Side-chain substitutions in a minibinder against a cupin domain

The target was the Cupin type-2 domain-containing protein.

Target sequence: MFRAERPWEALDIARIDGATVRLHWTDQPYVWHTNDGVEVFAVLDGVVEMHVRIDGDVQRVRLEAGDVFRADEGDEHAAHPVGEARILVIERAGSP

Starting minibinder: GSIINMLPLEGGTVMMAVHMREALVDPVLKLIKEFFKDYPKIDVDAERKFKRVVLQIWGEGAEKVMKKFKKELKKLLKKLEKAAQ

The predicted pose of the binder on its target:
């Protein structure tokens, strides 16, 4: 099962047209950020509590293995793993 | 304009996400490269997204150095945003 040395390190799985597919390992939260496009976040192992800012309020969405979360451009969120988690992330690639 | 978020992690890694206009991504990446040259005991990982840079640093005094970097980043972004007017 994939494991990395630092939180949120990833294996580059594929690049499909303008999207990247990466497998992340983490045992620590991600920094709050604003999406610059559509992102699909699929939990493969573990539990992630997704913090989402809606109309200025923070809401928490629990994601278990097999759950999929979608964020759109402009959405603000921060992922919080419960213990270790492995997550597949599909999102717009950055410019070379 | 630009949005900067910072998060110190357990274990000493410090994350920063910078959301900005696409045209500002290259200047920000250049600033990261030049700024951290002065801190050889800090390791740096900067990832380019479309309108975002995700910066992770770790090493001696990483949190304090990231705070210093944040100040310089704000100065650069204000300067570049003003110059576009």

All structures were models of the target and binder together, and all binding outcomes were predicted from them, not measured.

After Glu10→Asp and Phe50→Tyr, the binder was predicted to bind more loosely than the starting design, which remained the reference. On the binder's first strand, Asp10 kept the backbone hydrogen bond to target Gln28. In a binder loop, Tyr50 still packed against target Asp36 and Arg92 but lacked the backbone hydrogen bond that Phe50 had made to Asp36. Accommodating the extra hydroxyl may have displaced the loop, although neither substitution was tested alone.

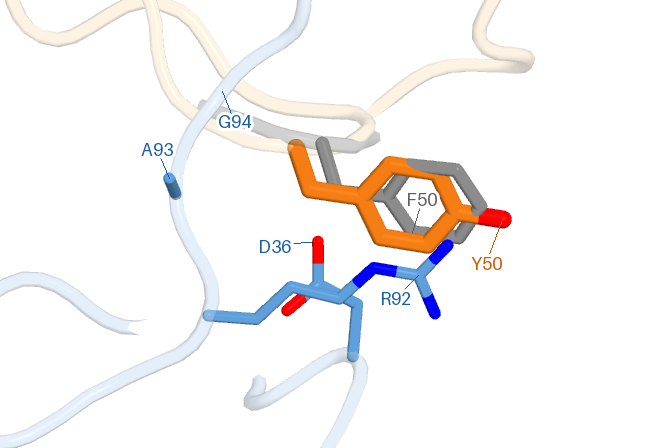
Phe50→Tyr beside target Asp36 and Arg92, with the old side chain gray, the new one orange and target residues blue. Here and below, any dashes link polar atoms that lie close in one sampled model; the description keeps to bonds found in a majority of the models.

Consider next Glu10→Lys and Thr13→Ile. Predicted affinity rose, and this variant became the reference. Lys10 kept the backbone hydrogen bond to target Gln28 and also packed against it. On the second strand, Thr13 had only grazed target Arg6, whereas Ile13 packed on target Pro7, a natural partner for a nonpolar side chain. Elsewhere, binder Asp45 and Lys51 gained salt bridges to target Arg6 and Glu73, respectively, while a few other contacts lapsed. The benefit may therefore have been spread across the interface.

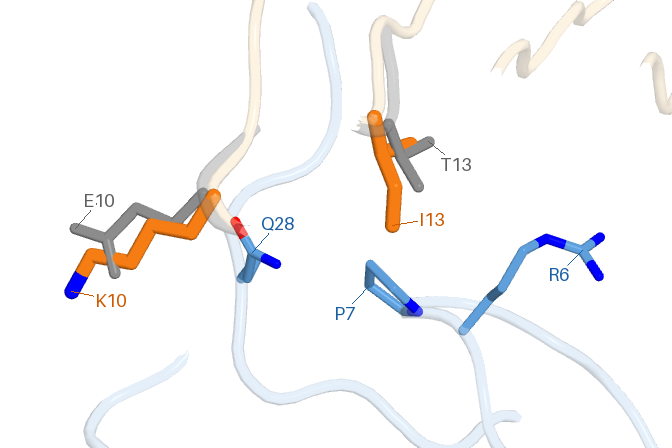
Glu10→Lys and Thr13→Ile near target Arg6, Pro7 and Gln28.

When Glu47→Gln and Phe50→Gly were introduced, the prediction was a severe impairment. Glu47, on the third strand, had formed a salt bridge with target Arg22, but neutral Gln47 found no steady partner. Gly50 lost the packing on target Asp36 and Arg92, along with the backbone hydrogen bond to Asp36. Glycine offers no side chain and makes a loop more flexible, which may explain why binder Lys51 and Arg52 also lost their salt bridges.

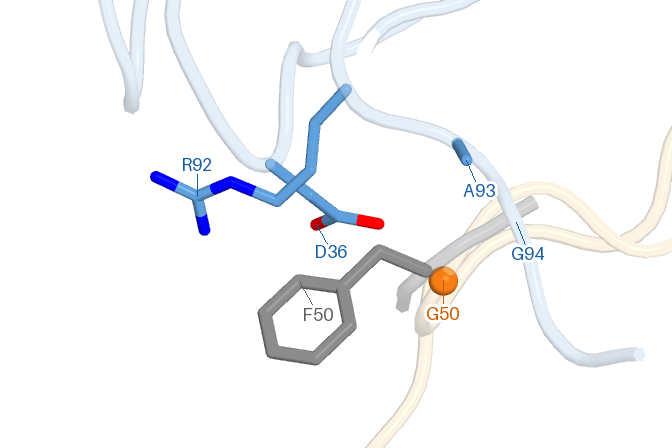
Phe50→Gly beside target Asp36, Arg92 and Gly94.

With Glu22→Arg and Leu24→Phe, the binder likely ranked above the reference, and both substitutions were carried forward. Neither position, both in the binder's helix, had made steady contact with the target. The new arginine, a long hydrogen-bond donor, reached the backbone of target Gly94, while Phe24 stayed out of contact. Binder Arg48 also gained packing on target Ser95, though Phe50 stopped packing on target Asp36. A better hold on the target's C-terminal tail was one plausible explanation.

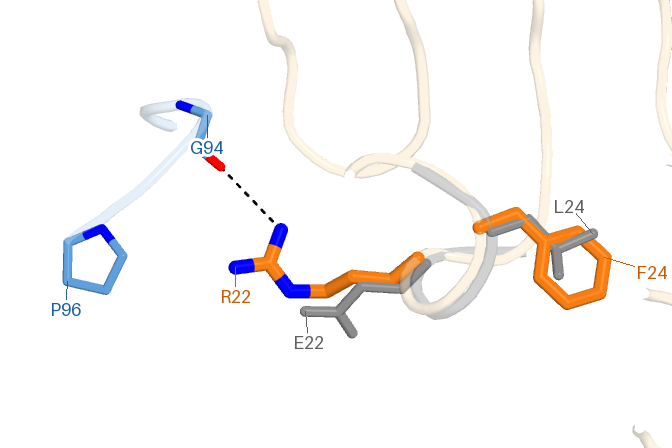
Glu22→Arg and Leu24→Phe, shown with target Gly94 and Pro96.

Together, Pro27→Lys, Glu47→Asp and Arg52→Gly were predicted to be beneficial for binding, and this variant became the reference. Position 27, in the helix, made no steady target contact before or after, although removing a proline can steady a helix. The shorter Asp47 preserved the salt bridge to target Arg22. On the fourth strand, Gly52 gave up the arginine's packing on target His33, backbone hydrogen bond to Asp36 and salt bridge to Glu91. Meanwhile, binder His19 gained a hydrogen bond to the backbone of target Thr34, and binder Arg48 gained one to target Ser95. Removing a bulky residue may have let its neighbors settle closer, but no single substitution could be credited.

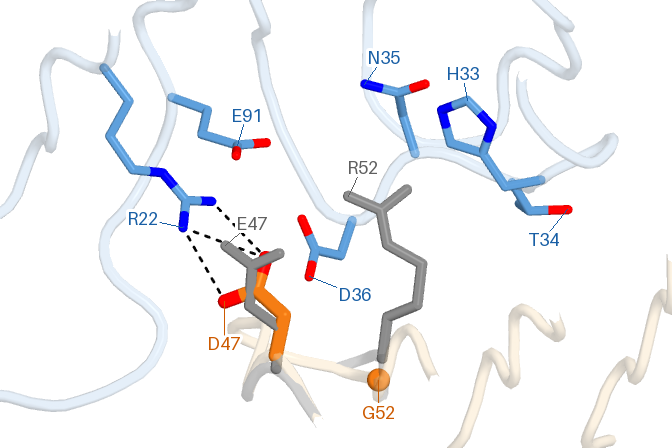
Arg52→Gly and Glu47→Asp near target Arg22, His33, Asp36 and Glu91.

Predicted binding after Met16→Phe and Lys49→Tyr was sharply reduced. The variant could not be placed reliably on the target, so only the old contacts offered clues. Met16, on the second strand, had merely brushed target Val31. Lys49, on the third, had formed a salt bridge with target Glu91 despite lying near the like charge of target Arg22. Tyrosine could not supply that positive charge, which may have mattered.

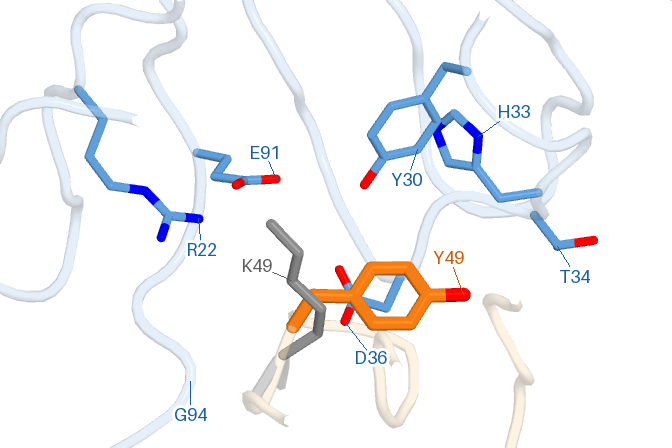
Lys49→Tyr laid onto the reference pose, near target Arg22 and Glu91.

After Met6→Trp and Leu7→Asp, the binder was expected to bind far more loosely. Met6 had only skimmed target Val31, but Leu7 had packed on both Pro29 and Val31. Neither replacement made steady contact, the binder shifted position, and its Leu9 lost hold of target Gln28 and Pro29. A carboxylate is costly to bury against nonpolar residues, so Asp7 was a reasonable suspect, though the bulky tryptophan may have contributed.

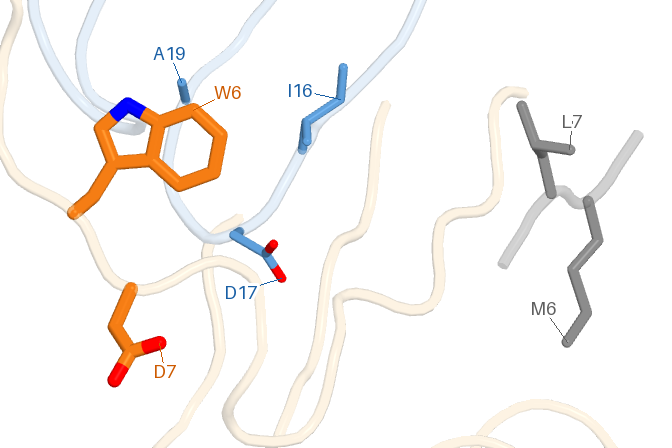
Leu7→Asp and Met6→Trp, with the old binder laid onto the new pose, near target Ile16, Asp17 and Ala19.

Consider Leu9→Ala and His19→Met. Predicted affinity fell steeply, and no dependable pose emerged. Leu9, on the first strand, had packed against target Gln28 and Pro29, a surface that alanine was probably too short to cover. His19, on the second strand, had packed on target Thr34 and Asp36 and hydrogen-bonded to the Thr34 backbone. Methionine could offer bulk but not the polar ring nitrogens of histidine.

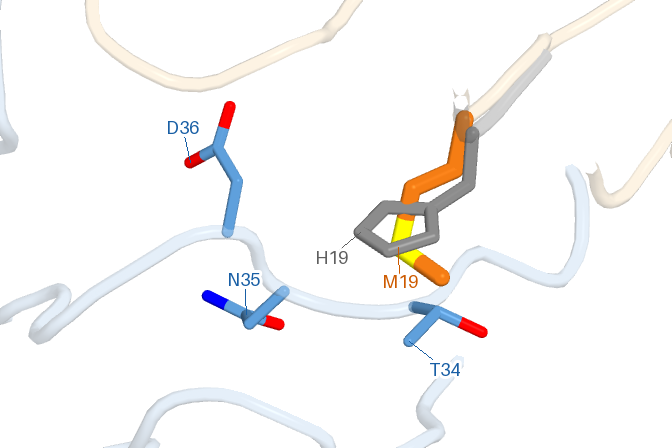
His19→Met laid onto the reference pose, near target Thr34, Asn35 and Asp36.

Once Ile13→His and Lys51→Asp were introduced, the computed verdict was impairment. His13 still packed on target Pro7, and Asp51, in the loop, retained its packing and backbone hydrogen bond with target Asp36. However, the salt bridge to target Glu73 gave way to a close approach of like charges, a probable penalty. Binder Asp43 also took over from Asp45 in pairing with target Arg6, and binder His19 lost its hydrogen bond to target Thr34.

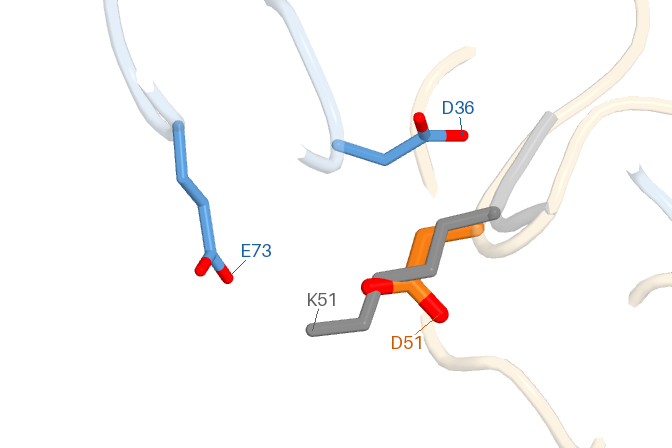
Lys51→Asp beside target Asp36 and Glu73.

With Ile3→Glu, Leu7→Phe and Asp45→Asn, the binder likely ranked far below the reference. On the first strand, Glu3 gained a hydrogen bond to target Thr34 but brought its negative charge close to target Glu76. Phe7 packed on target Pro29 and Val31, as leucine had. On the third strand, Asn45 still lay against target Arg6 but could not form the salt bridge. The electrostatic changes seemed the likelier causes, since some new packing elsewhere did not compensate.

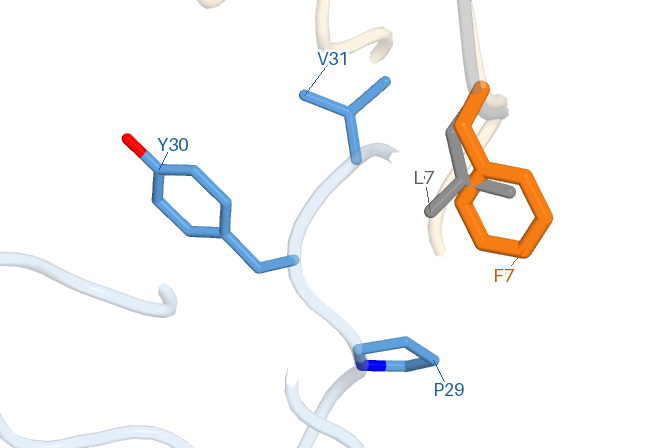
Leu7→Phe against target Pro29, Tyr30 and Val31.

The pair Arg48→Gln and Lys49→Gln was predicted to be very detrimental to binding. The modeled complex had no trustworthy arrangement. In the reference, Arg48 had packed along target Gly94 and Ser95 and hydrogen-bonded to the serine, while Lys49 had paired with target Glu91. Glutamine is polar but shorter and uncharged, so the result suggested that polarity alone was insufficient on this part of the third strand.

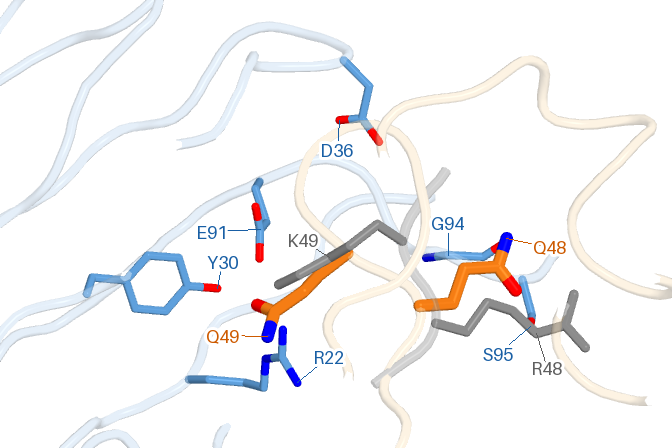
Arg48→Gln and Lys49→Gln laid onto the reference pose, near target Glu91, Gly94 and Ser95.

Binding after Met6→Phe, Arg48→Leu and Lys49→Trp was predicted to be greatly reduced. Again the binder had no convincing placement. Met6 had contributed little direct contact, but leucine could not reproduce the Arg48 hydrogen bond to target Ser95, nor tryptophan the Lys49 salt bridge to target Glu91. Tyrosine, glutamine and tryptophan at position 49 had now all accompanied a lost pose. This pointed to a need for the lysine's charge, although other substitutions were present each time.

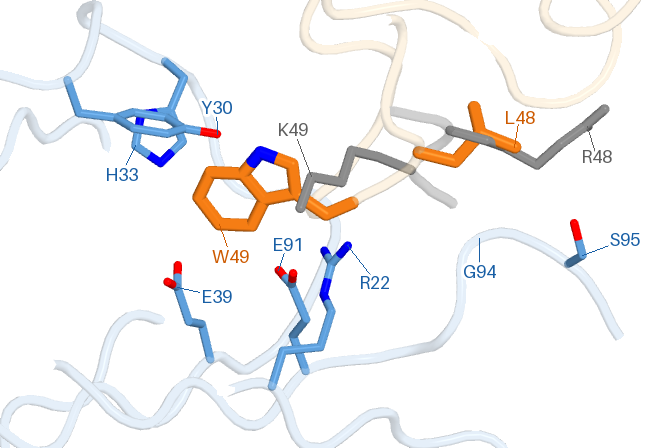
Arg48→Leu and Lys49→Trp laid onto the reference pose, near target Arg22, Glu91, Gly94 and Ser95.

After Ile13→Thr, Leu31→Phe and Asp47→Glu, the binder was predicted to bind less tightly. Thr13 gave up the packing on target Pro7, and helix position 31 stayed out of contact. Glu47 kept the salt bridge to target Arg22, but its longer side chain also brought it near the like charge of target Glu91. Binder Asp45 lost target Arg6 as well. Returning to the original residues at positions 13 and 47 thus lent some support to the earlier substitutions there.

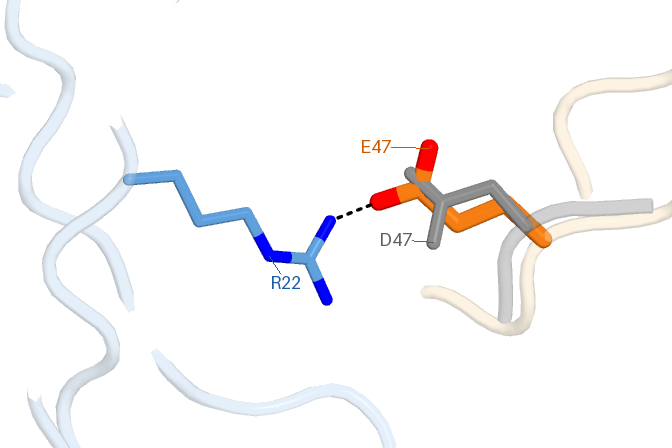
Asp47→Glu beside target Arg22.

Consider Arg22→Lys, Asp47→Ser and Phe50→Leu. Predicted affinity was lowered. Binder Arg22 by now only grazed target Gly94 and Pro96, and lysine made no steady contact. Leu50 preserved both the backbone hydrogen bond to target Asp36 and the packing on target Arg92. The clearest loss was at Ser47, which, like glutamine earlier, could not form the salt bridge to target Arg22. Binder Arg48 also lost its hydrogen bond to target Ser95.

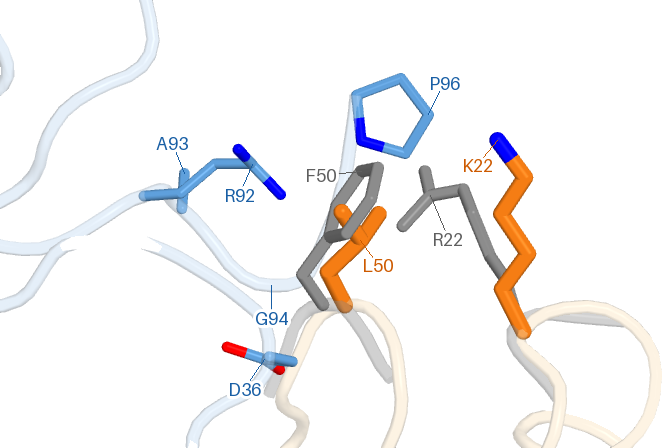
Phe50→Leu and Arg22→Lys near target Asp36, Arg92, Gly94 and Pro96.

When Lys10→Ser and Met15→Phe were introduced, a large impairment was predicted. No reliable complex was obtained. Serine could in principle keep the backbone hydrogen bond to target Gln28, but probably not the lysine's packing. Met15, on the second strand, had rested on target Tyr30 and Val31, and a rigid ring may have suited that surface less well than a flexible methionine.

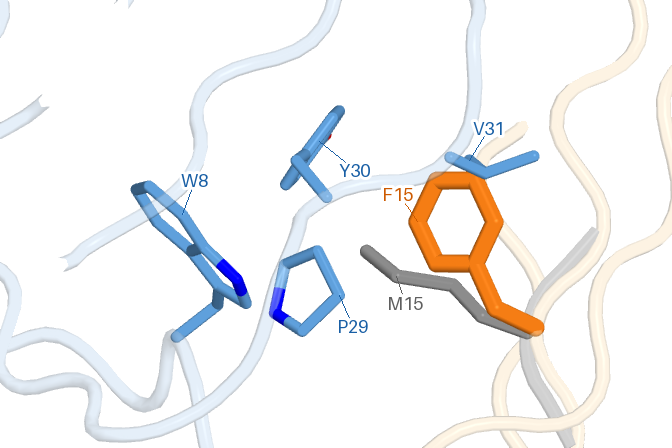
Met15→Phe laid onto the reference pose, near target Trp8, Tyr30 and Val31.

With Met15→Phe and Asp45→Lys, the binder likely ranked far beneath the reference. Here Phe15 kept the packing on target Tyr30 and Val31 and added Trp8, so the ring could be accommodated, though no benefit was demonstrated. Lys45 lost all steady contact with target Arg6, as expected when an acid facing arginine becomes a base. The hydrogen bonds from binder Gln56 to target Arg6 and from binder Arg48 to target Ser95 also disappeared. As with Asn45, removing the negative charge accompanied a large predicted loss.

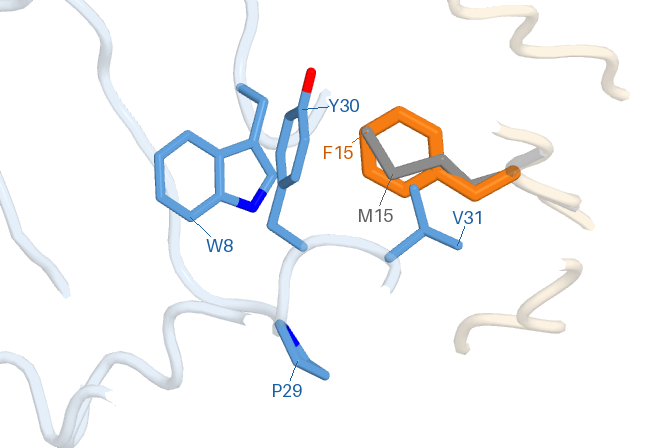
Met15→Phe against target Trp8, Tyr30 and Val31.

Met16→Trp with Ala17→Ile was expected to be highly detrimental to binding. The model gave no credible pose for this second-strand pair. Ala17 had packed on target His33 with only a methyl group, so branched isoleucine may have crowded the interface. Tryptophan, like phenylalanine earlier at position 16, could also have disturbed the binder's own packing.

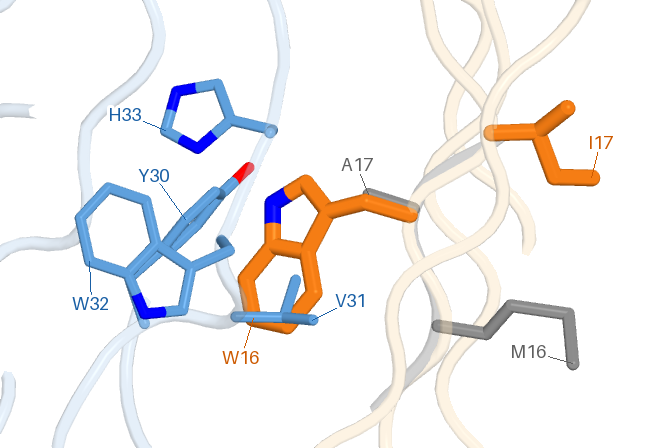
Met16→Trp and Ala17→Ile laid onto the reference pose, near target Val31, Trp32 and His33.

Predicted binding after Ala17→Leu, Lys51→His and Gln56→Phe was much reduced. Leu17 touched target Val31 as well as His33, but binder Asn5 lost its packing and hydrogen bond with target Trp32, consistent with a larger residue wedging the partners apart. His51 kept its contacts with target Asp36 but lost the salt bridge to Glu73. On the fourth strand, Phe56 packed on target Arg6 and Trp8, sacrificing the glutamine's hydrogen bonds to Arg6 and the Pro7 backbone. Extra packing apparently did not repay the lost polar contacts.

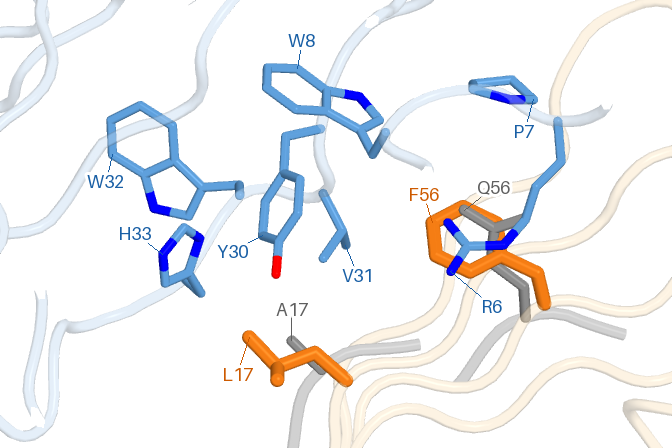
Gln56→Phe and Ala17→Leu near target Arg6, Pro7, Trp8, Val31 and His33.

The best design overall therefore carried Glu10→Lys, Thr13→Ile, Glu22→Arg, Leu24→Phe, Pro27→Lys, Glu47→Asp and Arg52→Gly. It was predicted to bind far better than the starting design, with a confidently modeled interface.

Final sequence: GSIINMLPLKGGIVMMAVHMRRAFVDKVLKLIKEFFKDYPKIDVDADRKFKGVVLQIWGEGAEKVMKKFKKELKKLLKKLEKAAQ

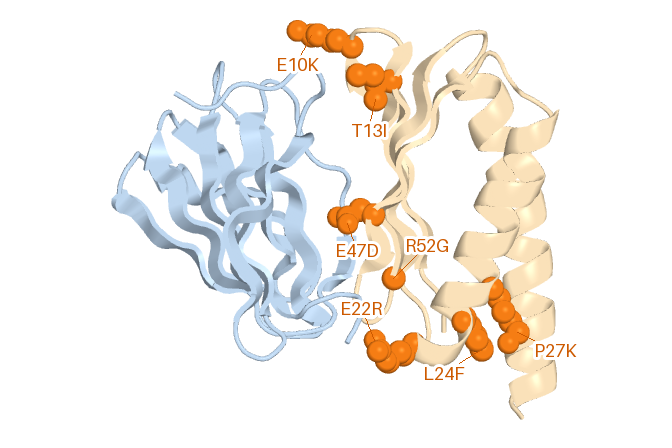
The final complex, with the target pale blue, the binder pale orange and side chains that differ from the start as orange spheres.

Because substitutions came in groups, the preferences at individual positions remained inferences. The predictions favored nonpolar packing along the target's Gln28 to Val31 loop, supplied by binder Leu7, Leu9, Met15 and Val54 and the long side chain of Lys10, with Ile13 on target Pro7. They favored a small residue at binder position 17, against target His33, and hydrogen-bonding residues nearby: Asn5 for target Trp32, His19 for Thr34 and Gln56 for Arg6 and Pro7.

Around this core, the predictions favored matched charges. Binder Asp45 and Asp47 met target Arg6 and Arg22, while binder Lys49 and Lys51 met target Glu91 and Glu73. Binder Arg48 held the tail at target Gly94 and Ser95, and Phe50 packed on target Arg92 while its backbone bonded to Asp36. The changes to avoid, on these predictions, were neutralizing or reversing those charges, placing acids near target glutamates or on the nonpolar patch, stripping the side chain from position 50, and adding bulk at positions 6, 16 and 17.